Researcher: The surface this binder covers is a patch of aromatic and aliphatic side chains, edged by polar loops, on a GAF domain-containing protein from Streptomycetaceae.

The target sequence is MSAVPGERRPARREKGTVVEMTQPTAPAAPSTDPVVAELLQSVVDVARAIFGAQAGSIMLLDHQSFELVFQAVSGQGQEFLIGRRFPAGQGIAGWVAGSGEPMIVDDLRRSATFDHETAESTGYVPDALMAAPLVHDDRVLGVLEVLDPAPGPTRAGLPELELLALFARQAAVALRVAVDSSATVPAAEERDRAVRLLAEVQRLIGDRADW

The starting design, a 94-residue minibinder, is MPPNLNVIVQEKYEEIVKGDPGRDDMRKLHKKIFRMLFKVYDNIDLSKEEKKKKFDEVEKYLEKEAKKLKKKFDKKVVEAFLKLLKMRIKALKE

Modeller: Binder helix 1 lies against the target's L61 and F66, while helix 2 covers target W95 and reaches the loop from R110 to T113. All structures and binding effects here are computed, not measured, and may be mistaken.

Researcher: Binder D42, in helix 2, hydrogen-bonds to target S111 and T113 and to the backbone of A112 and T113. Characterise the effect of D42S.

Modeller: Predicted binding suffers badly, and the variant cannot be placed reliably on the target. Serine is shorter and uncharged, so it probably cannot reproduce the carboxylate's network with that loop. The starting design stays.

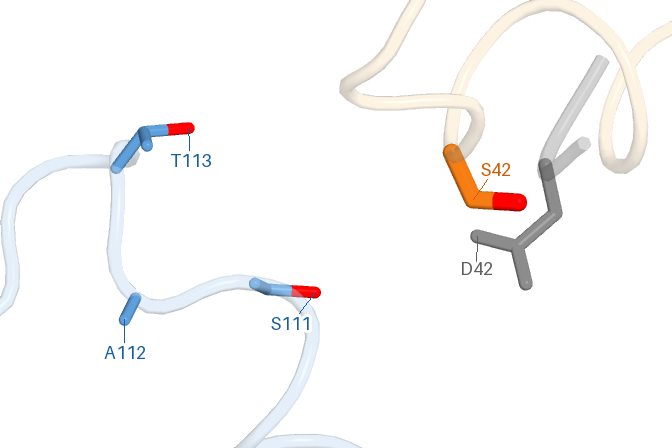
D42S beside target S111, A112 and T113, with the old side chain gray, the new one orange and target residues blue. In every panel, a dashed line is a polar contact in that particular model; some don't hold up in repeat predictions, and the text doesn't count them.

Researcher: Binder N4 in helix 1 touches target F66, Y41 in helix 2 touches target W95 and T113, and M87 in helix 4 has no lasting contact. Does N4W/Y41H/M87V damage binding?

Modeller: It doesn't; predicted binding improves, making this the best design so far. W4 keeps F66 and adds target V201 and L204, H41 keeps the tyrosine's partners, and V87 meets target I205. Extra hydrophobic burial may explain the gain, but no single mutation can take the credit.

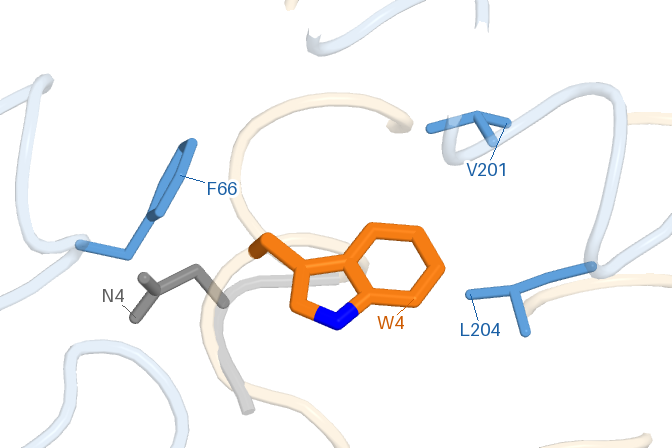
N4W near target F66, V201 and L204, with the old binder laid onto the new pose.

Researcher: Explain what D42L does, replacing the binder aspartate bonded to the target's S111 to T113 loop.

Modeller: It severely impairs modelled binding, leaving no trustworthy pose, and is dropped. Leucine is near aspartate in size, but its side chain cannot hydrogen-bond. Together with serine, this suggests that the loop needs both reach and polar acceptors.

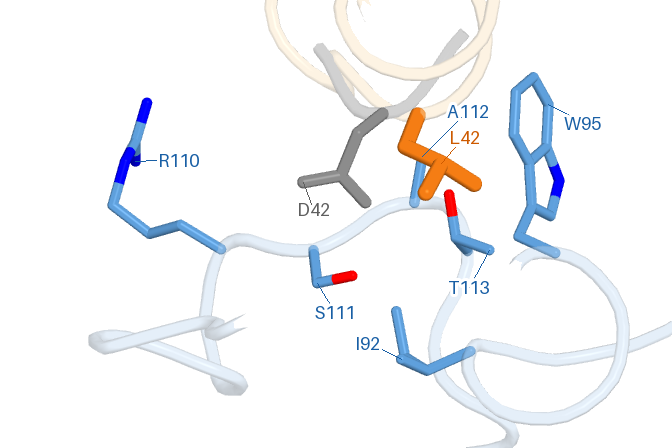
D42L laid onto the earlier design's pose, among target I92, W95 and R110 to T113.

Researcher: Binder R88, in helix 4, hydrogen-bonds to the backbone of target G98. Does R88E improve affinity?

Modeller: No, predicted affinity drops sharply, so R88 stays. E88 makes no lasting target contact. A backbone carbonyl needs a hydrogen-bond donor, which arginine supplies and glutamate does not, and that may be part of the cost.

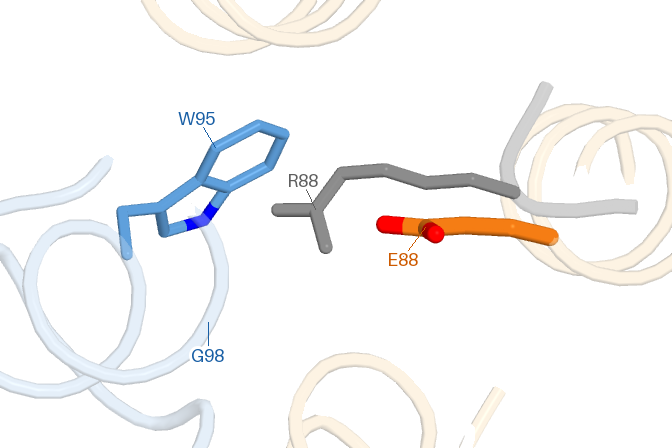
R88E near target W95 and G98.

Researcher: Binder E14, in helix 1, rests against target D138, acid beside acid. Is E14H likely to gain or lose affinity?

Modeller: Likely neither; predicted affinity holds, and the mutation is not adopted. H14 only grazes target D137 and D138, while binder Q10 picks up target V140. Relief from repulsion may be offset by a poorer fit.

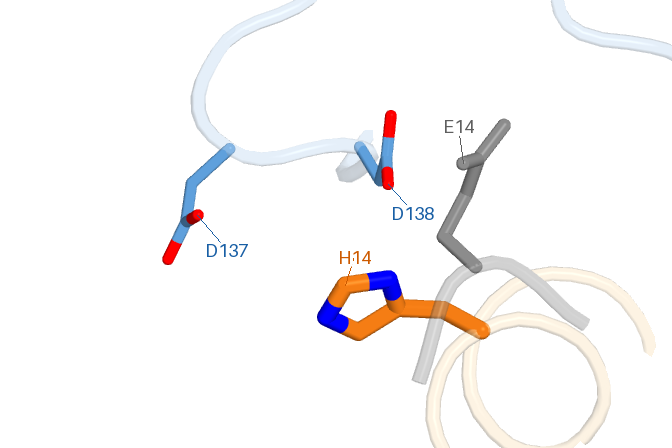
E14H beside target D137 and D138.

Researcher: Binder K12, in helix 1, leans on target W211. Characterise the effect of K12W.

Modeller: Binding is predicted to suffer, so K12 stays. The pose shifts, and W12 meets target Q23 instead. The rigid ring may not fit where the flexible lysine lay.

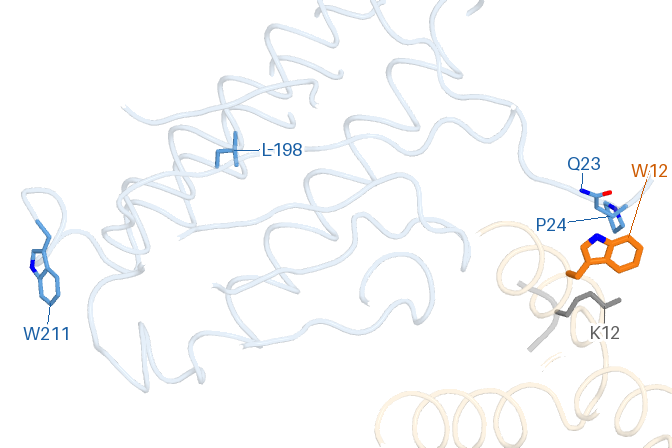
K12W with target Q23, P24, L198 and W211.

Researcher: Binder D45, in a loop, forms a salt bridge with target R110. In helix 4, K83 has no regular partner and L92 touches target W95. Does D45N/K83R/L92M damage binding?

Modeller: It does; predicted binding suffers greatly, and the set is discarded. N45 loses the salt bridge, R83 finds no partner, and M92 still touches W95. The lost charge pair is a suspect, but this variant cannot separate the causes.

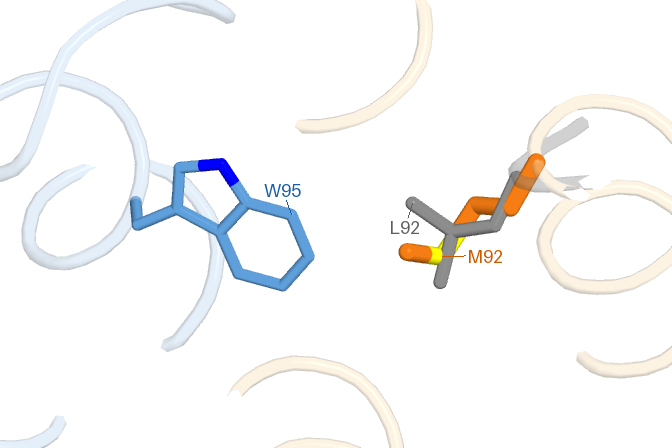
L92M beside target W95.

Researcher: Explain what D45N does alone, at that same salt bridge to target R110.

Modeller: It leaves predicted binding about unchanged and is not carried forward. N45 merely brushes R110, so the bridge appears dispensable. The previous loss therefore probably involves K83R, L92M or the combination.

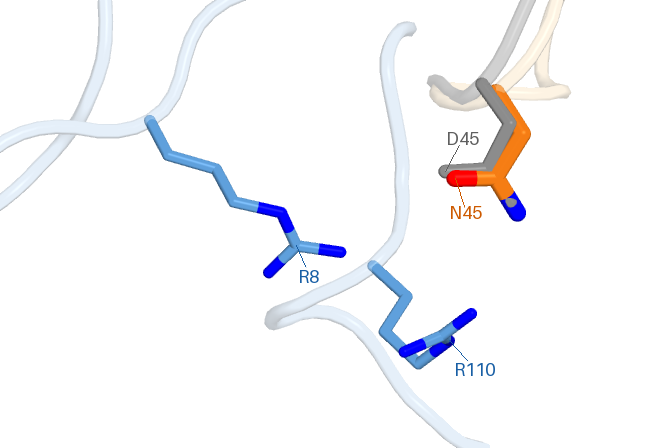
D45N with target R8 and R110.

Researcher: Binder R27 in helix 2 pairs with target D138, V87 touches target I205, and E94 at the binder's end has no stable contact. Does R27Y/V87W/E94W improve affinity?

Modeller: No, predicted affinity drops, and none of these is kept. W87 spreads over target L198, V201 and I205, but Y27 hardly reaches D138 and W94 stays unpaired. Losing the salt bridge may outweigh the added hydrophobic contact, though the mutations are not separated.

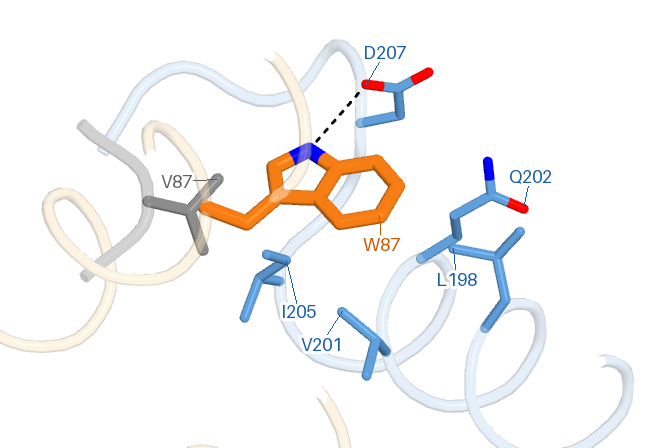
V87W among target L198, V201, Q202, I205 and D207.

Researcher: Binder N6, early in helix 1, touches target G89 and G98 and hydrogen-bonds to the backbone of G94. Is N6P likely to gain or lose affinity?

Modeller: It is predicted to gain a great deal, and becomes the best design so far. P6 only skims target A88, G89 and G98, while binder H30 gains a hydrogen bond to target E101. These contacts hardly explain so large a gain. Proline often suits a helix's first turn and may stiffen it.

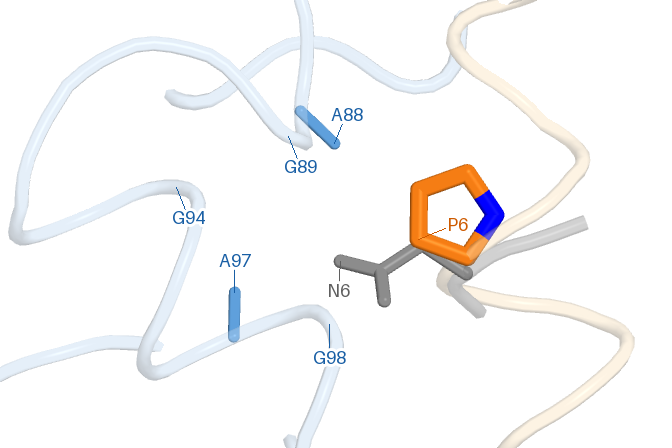
N6P near target A88, G89, G94, A97 and G98.

Researcher: Characterise the effect of R88L, at the binder arginine bonded to the backbone of target G98.

Modeller: Predicted binding suffers heavily, so R88 remains. L88 has no lasting contact, and binder Q10 and H30 lose their hydrogen bonds to target S99 and E101. Like glutamate, leucine lacks arginine's length and side-chain donors, so the earlier loss probably reflects more than charge reversal.

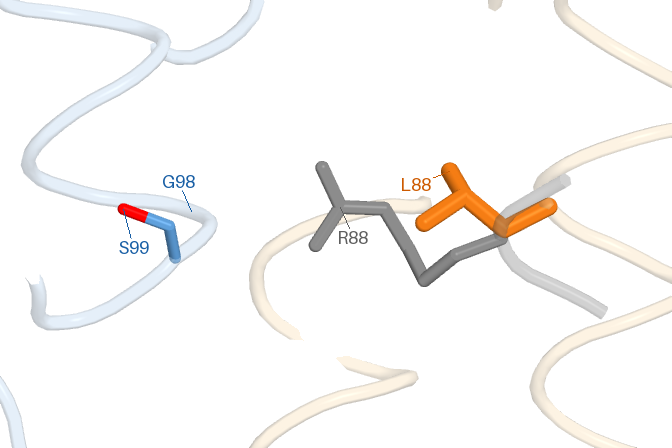
R88L near target G98 and S99.

Researcher: Binder L5, in helix 1, has no consistent target contact. Does L5Y damage binding?

Modeller: It does; modelled binding falls steeply, and L5 stays. Y5 finds no partner either, yet binder R23, H30 and H41 lose polar links to target D138, E101 and T113. Contacts at position 5 do not explain this; the effect may be indirect.

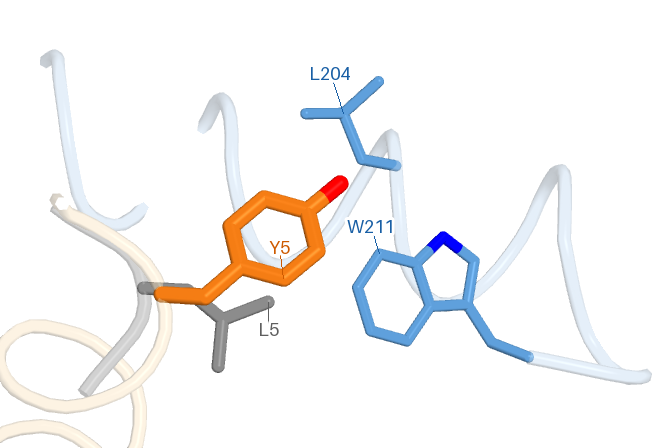
L5Y with target L204 and W211.

Researcher: Binder P2, in the opening loop, and L5 have no regular partners, while R88 bonds to target G98. Explain what P2F/L5S/R88F does.

Modeller: It strongly impairs predicted binding and is set aside. The pose shifts: S5 meets target G89, F88 meets target W95, and F2 stays free. Binder P3 and W4 lose target P87 and F66. Removing R88 is a plausible cause, but the other mutations could contribute.

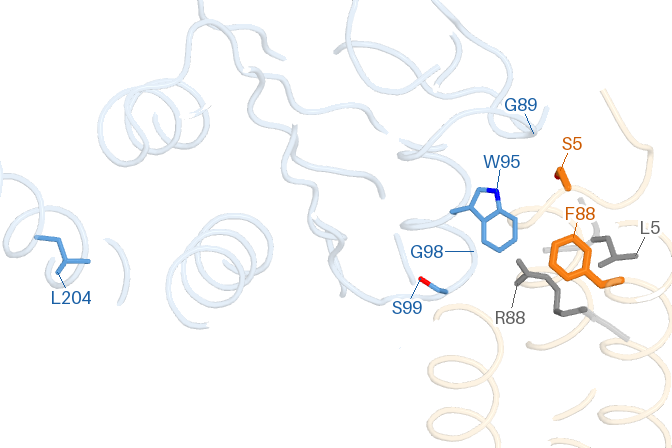
R88F and L5S with target G89, W95, G98, S99 and L204.

Researcher: Binder W4 now touches target F66, L197 and E200, loop residue I44 touches target R110, and R88 bonds to target G98. Does W4N/I44K/R88F improve affinity?

Modeller: No, predicted affinity drops drastically, with no dependable pose, so the best design so far stands. The variant removes a large aromatic, puts a positive charge near R110 and gives up the arginine's hydrogen bond. Any of these could be responsible.

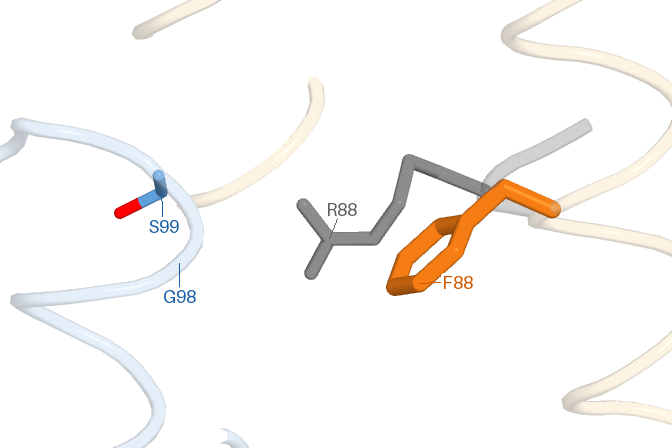
R88F laid onto the earlier design's pose, near target G98 and S99.

Researcher: Binder E14 still sits against the like charge of target D138. Is E14A likely to gain or lose affinity?

Modeller: It is predicted to gain, and is now the best design so far. A14 nestles against target D138 and R139. Binder Q10 trades target G98 and S99 for V140 and a hydrogen bond to the D138 backbone. Histidine also removed the acid, without benefit in an earlier design, so alanine's small size probably matters too.

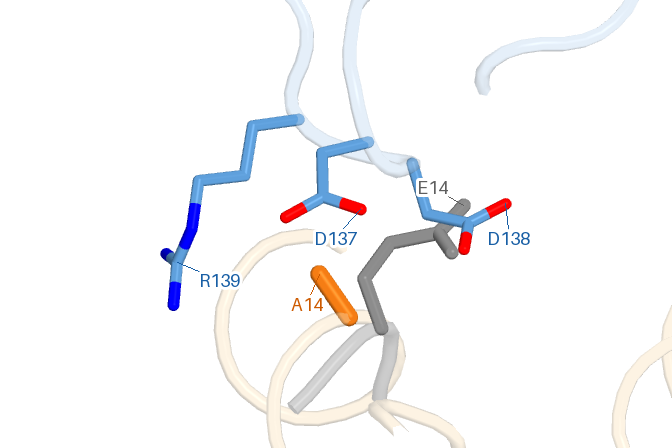
E14A beside target D137, D138 and R139.

Researcher: Binder P3, in the opening loop, touches target P87, A14 touches target D138 and R139, and R88 now only grazes target W95 and G98. Characterise the effect of P3E/A14V/R88I.

Modeller: Predicted binding suffers severely, no credible pose emerges, and the variant is dropped. Branched valine may crowd the target loop, and glutamate removes a proline ring that lay against P87. R88 is also replaced again, so the blame cannot be assigned.

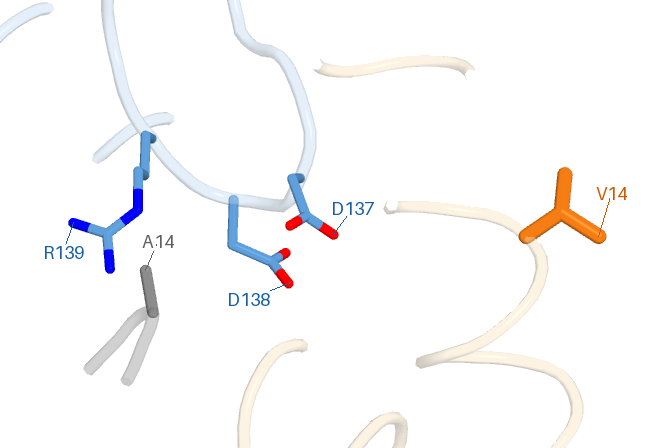
A14V laid onto the earlier design's pose, beside target D137, D138 and R139.

Researcher: Which design is best overall, and what does this target want from a binder?

Modeller: The best carries N4W/N6P/E14A/Y41H/M87V, has a confidently modelled interface, and is predicted to bind far better than the start.

Its sequence is MPPWLPVIVQEKYAEIVKGDPGRDDMRKLHKKIFRMLFKVHDNIDLSKEEKKKKFDEVEKYLEKEAKKLKKKFDKKVVEAFLKLLKVRIKALKE

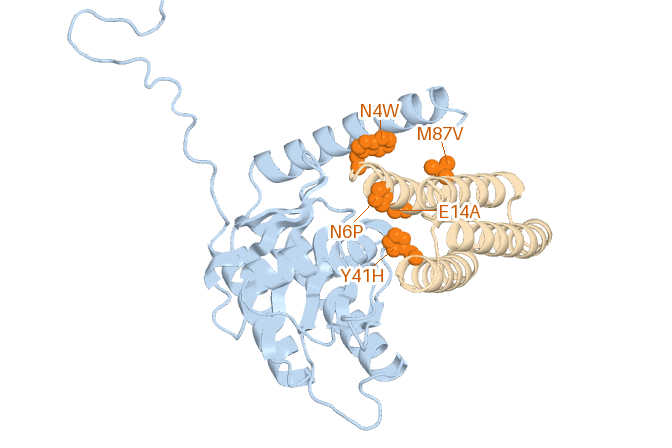
The whole final complex, with the target pale blue, the binder pale orange and side chains that differ from the start as orange spheres.

Modeller: The predictions favor two hydrophobic patches. Binder W4, V7 and I8 cover target F66 and nearby L61, L197 and V201, while binder F34, L37, F38, H41 and L92 surround target W95. Around these, they favor aspartate at binder position 42 for the target's S111 to T113 loop, proline at 6, and small, uncharged alanine at 14. Binder R23, R27 and K31 supply positive charge for target D137, D138 and E101, whereas the D45 salt bridge looks optional.

The predictions argue against replacing binder D42, or adding aromatic bulk with L5Y or K12W. They also favor keeping R88: its final contact is slight, so its role is uncertain, but every variant without it fares far worse.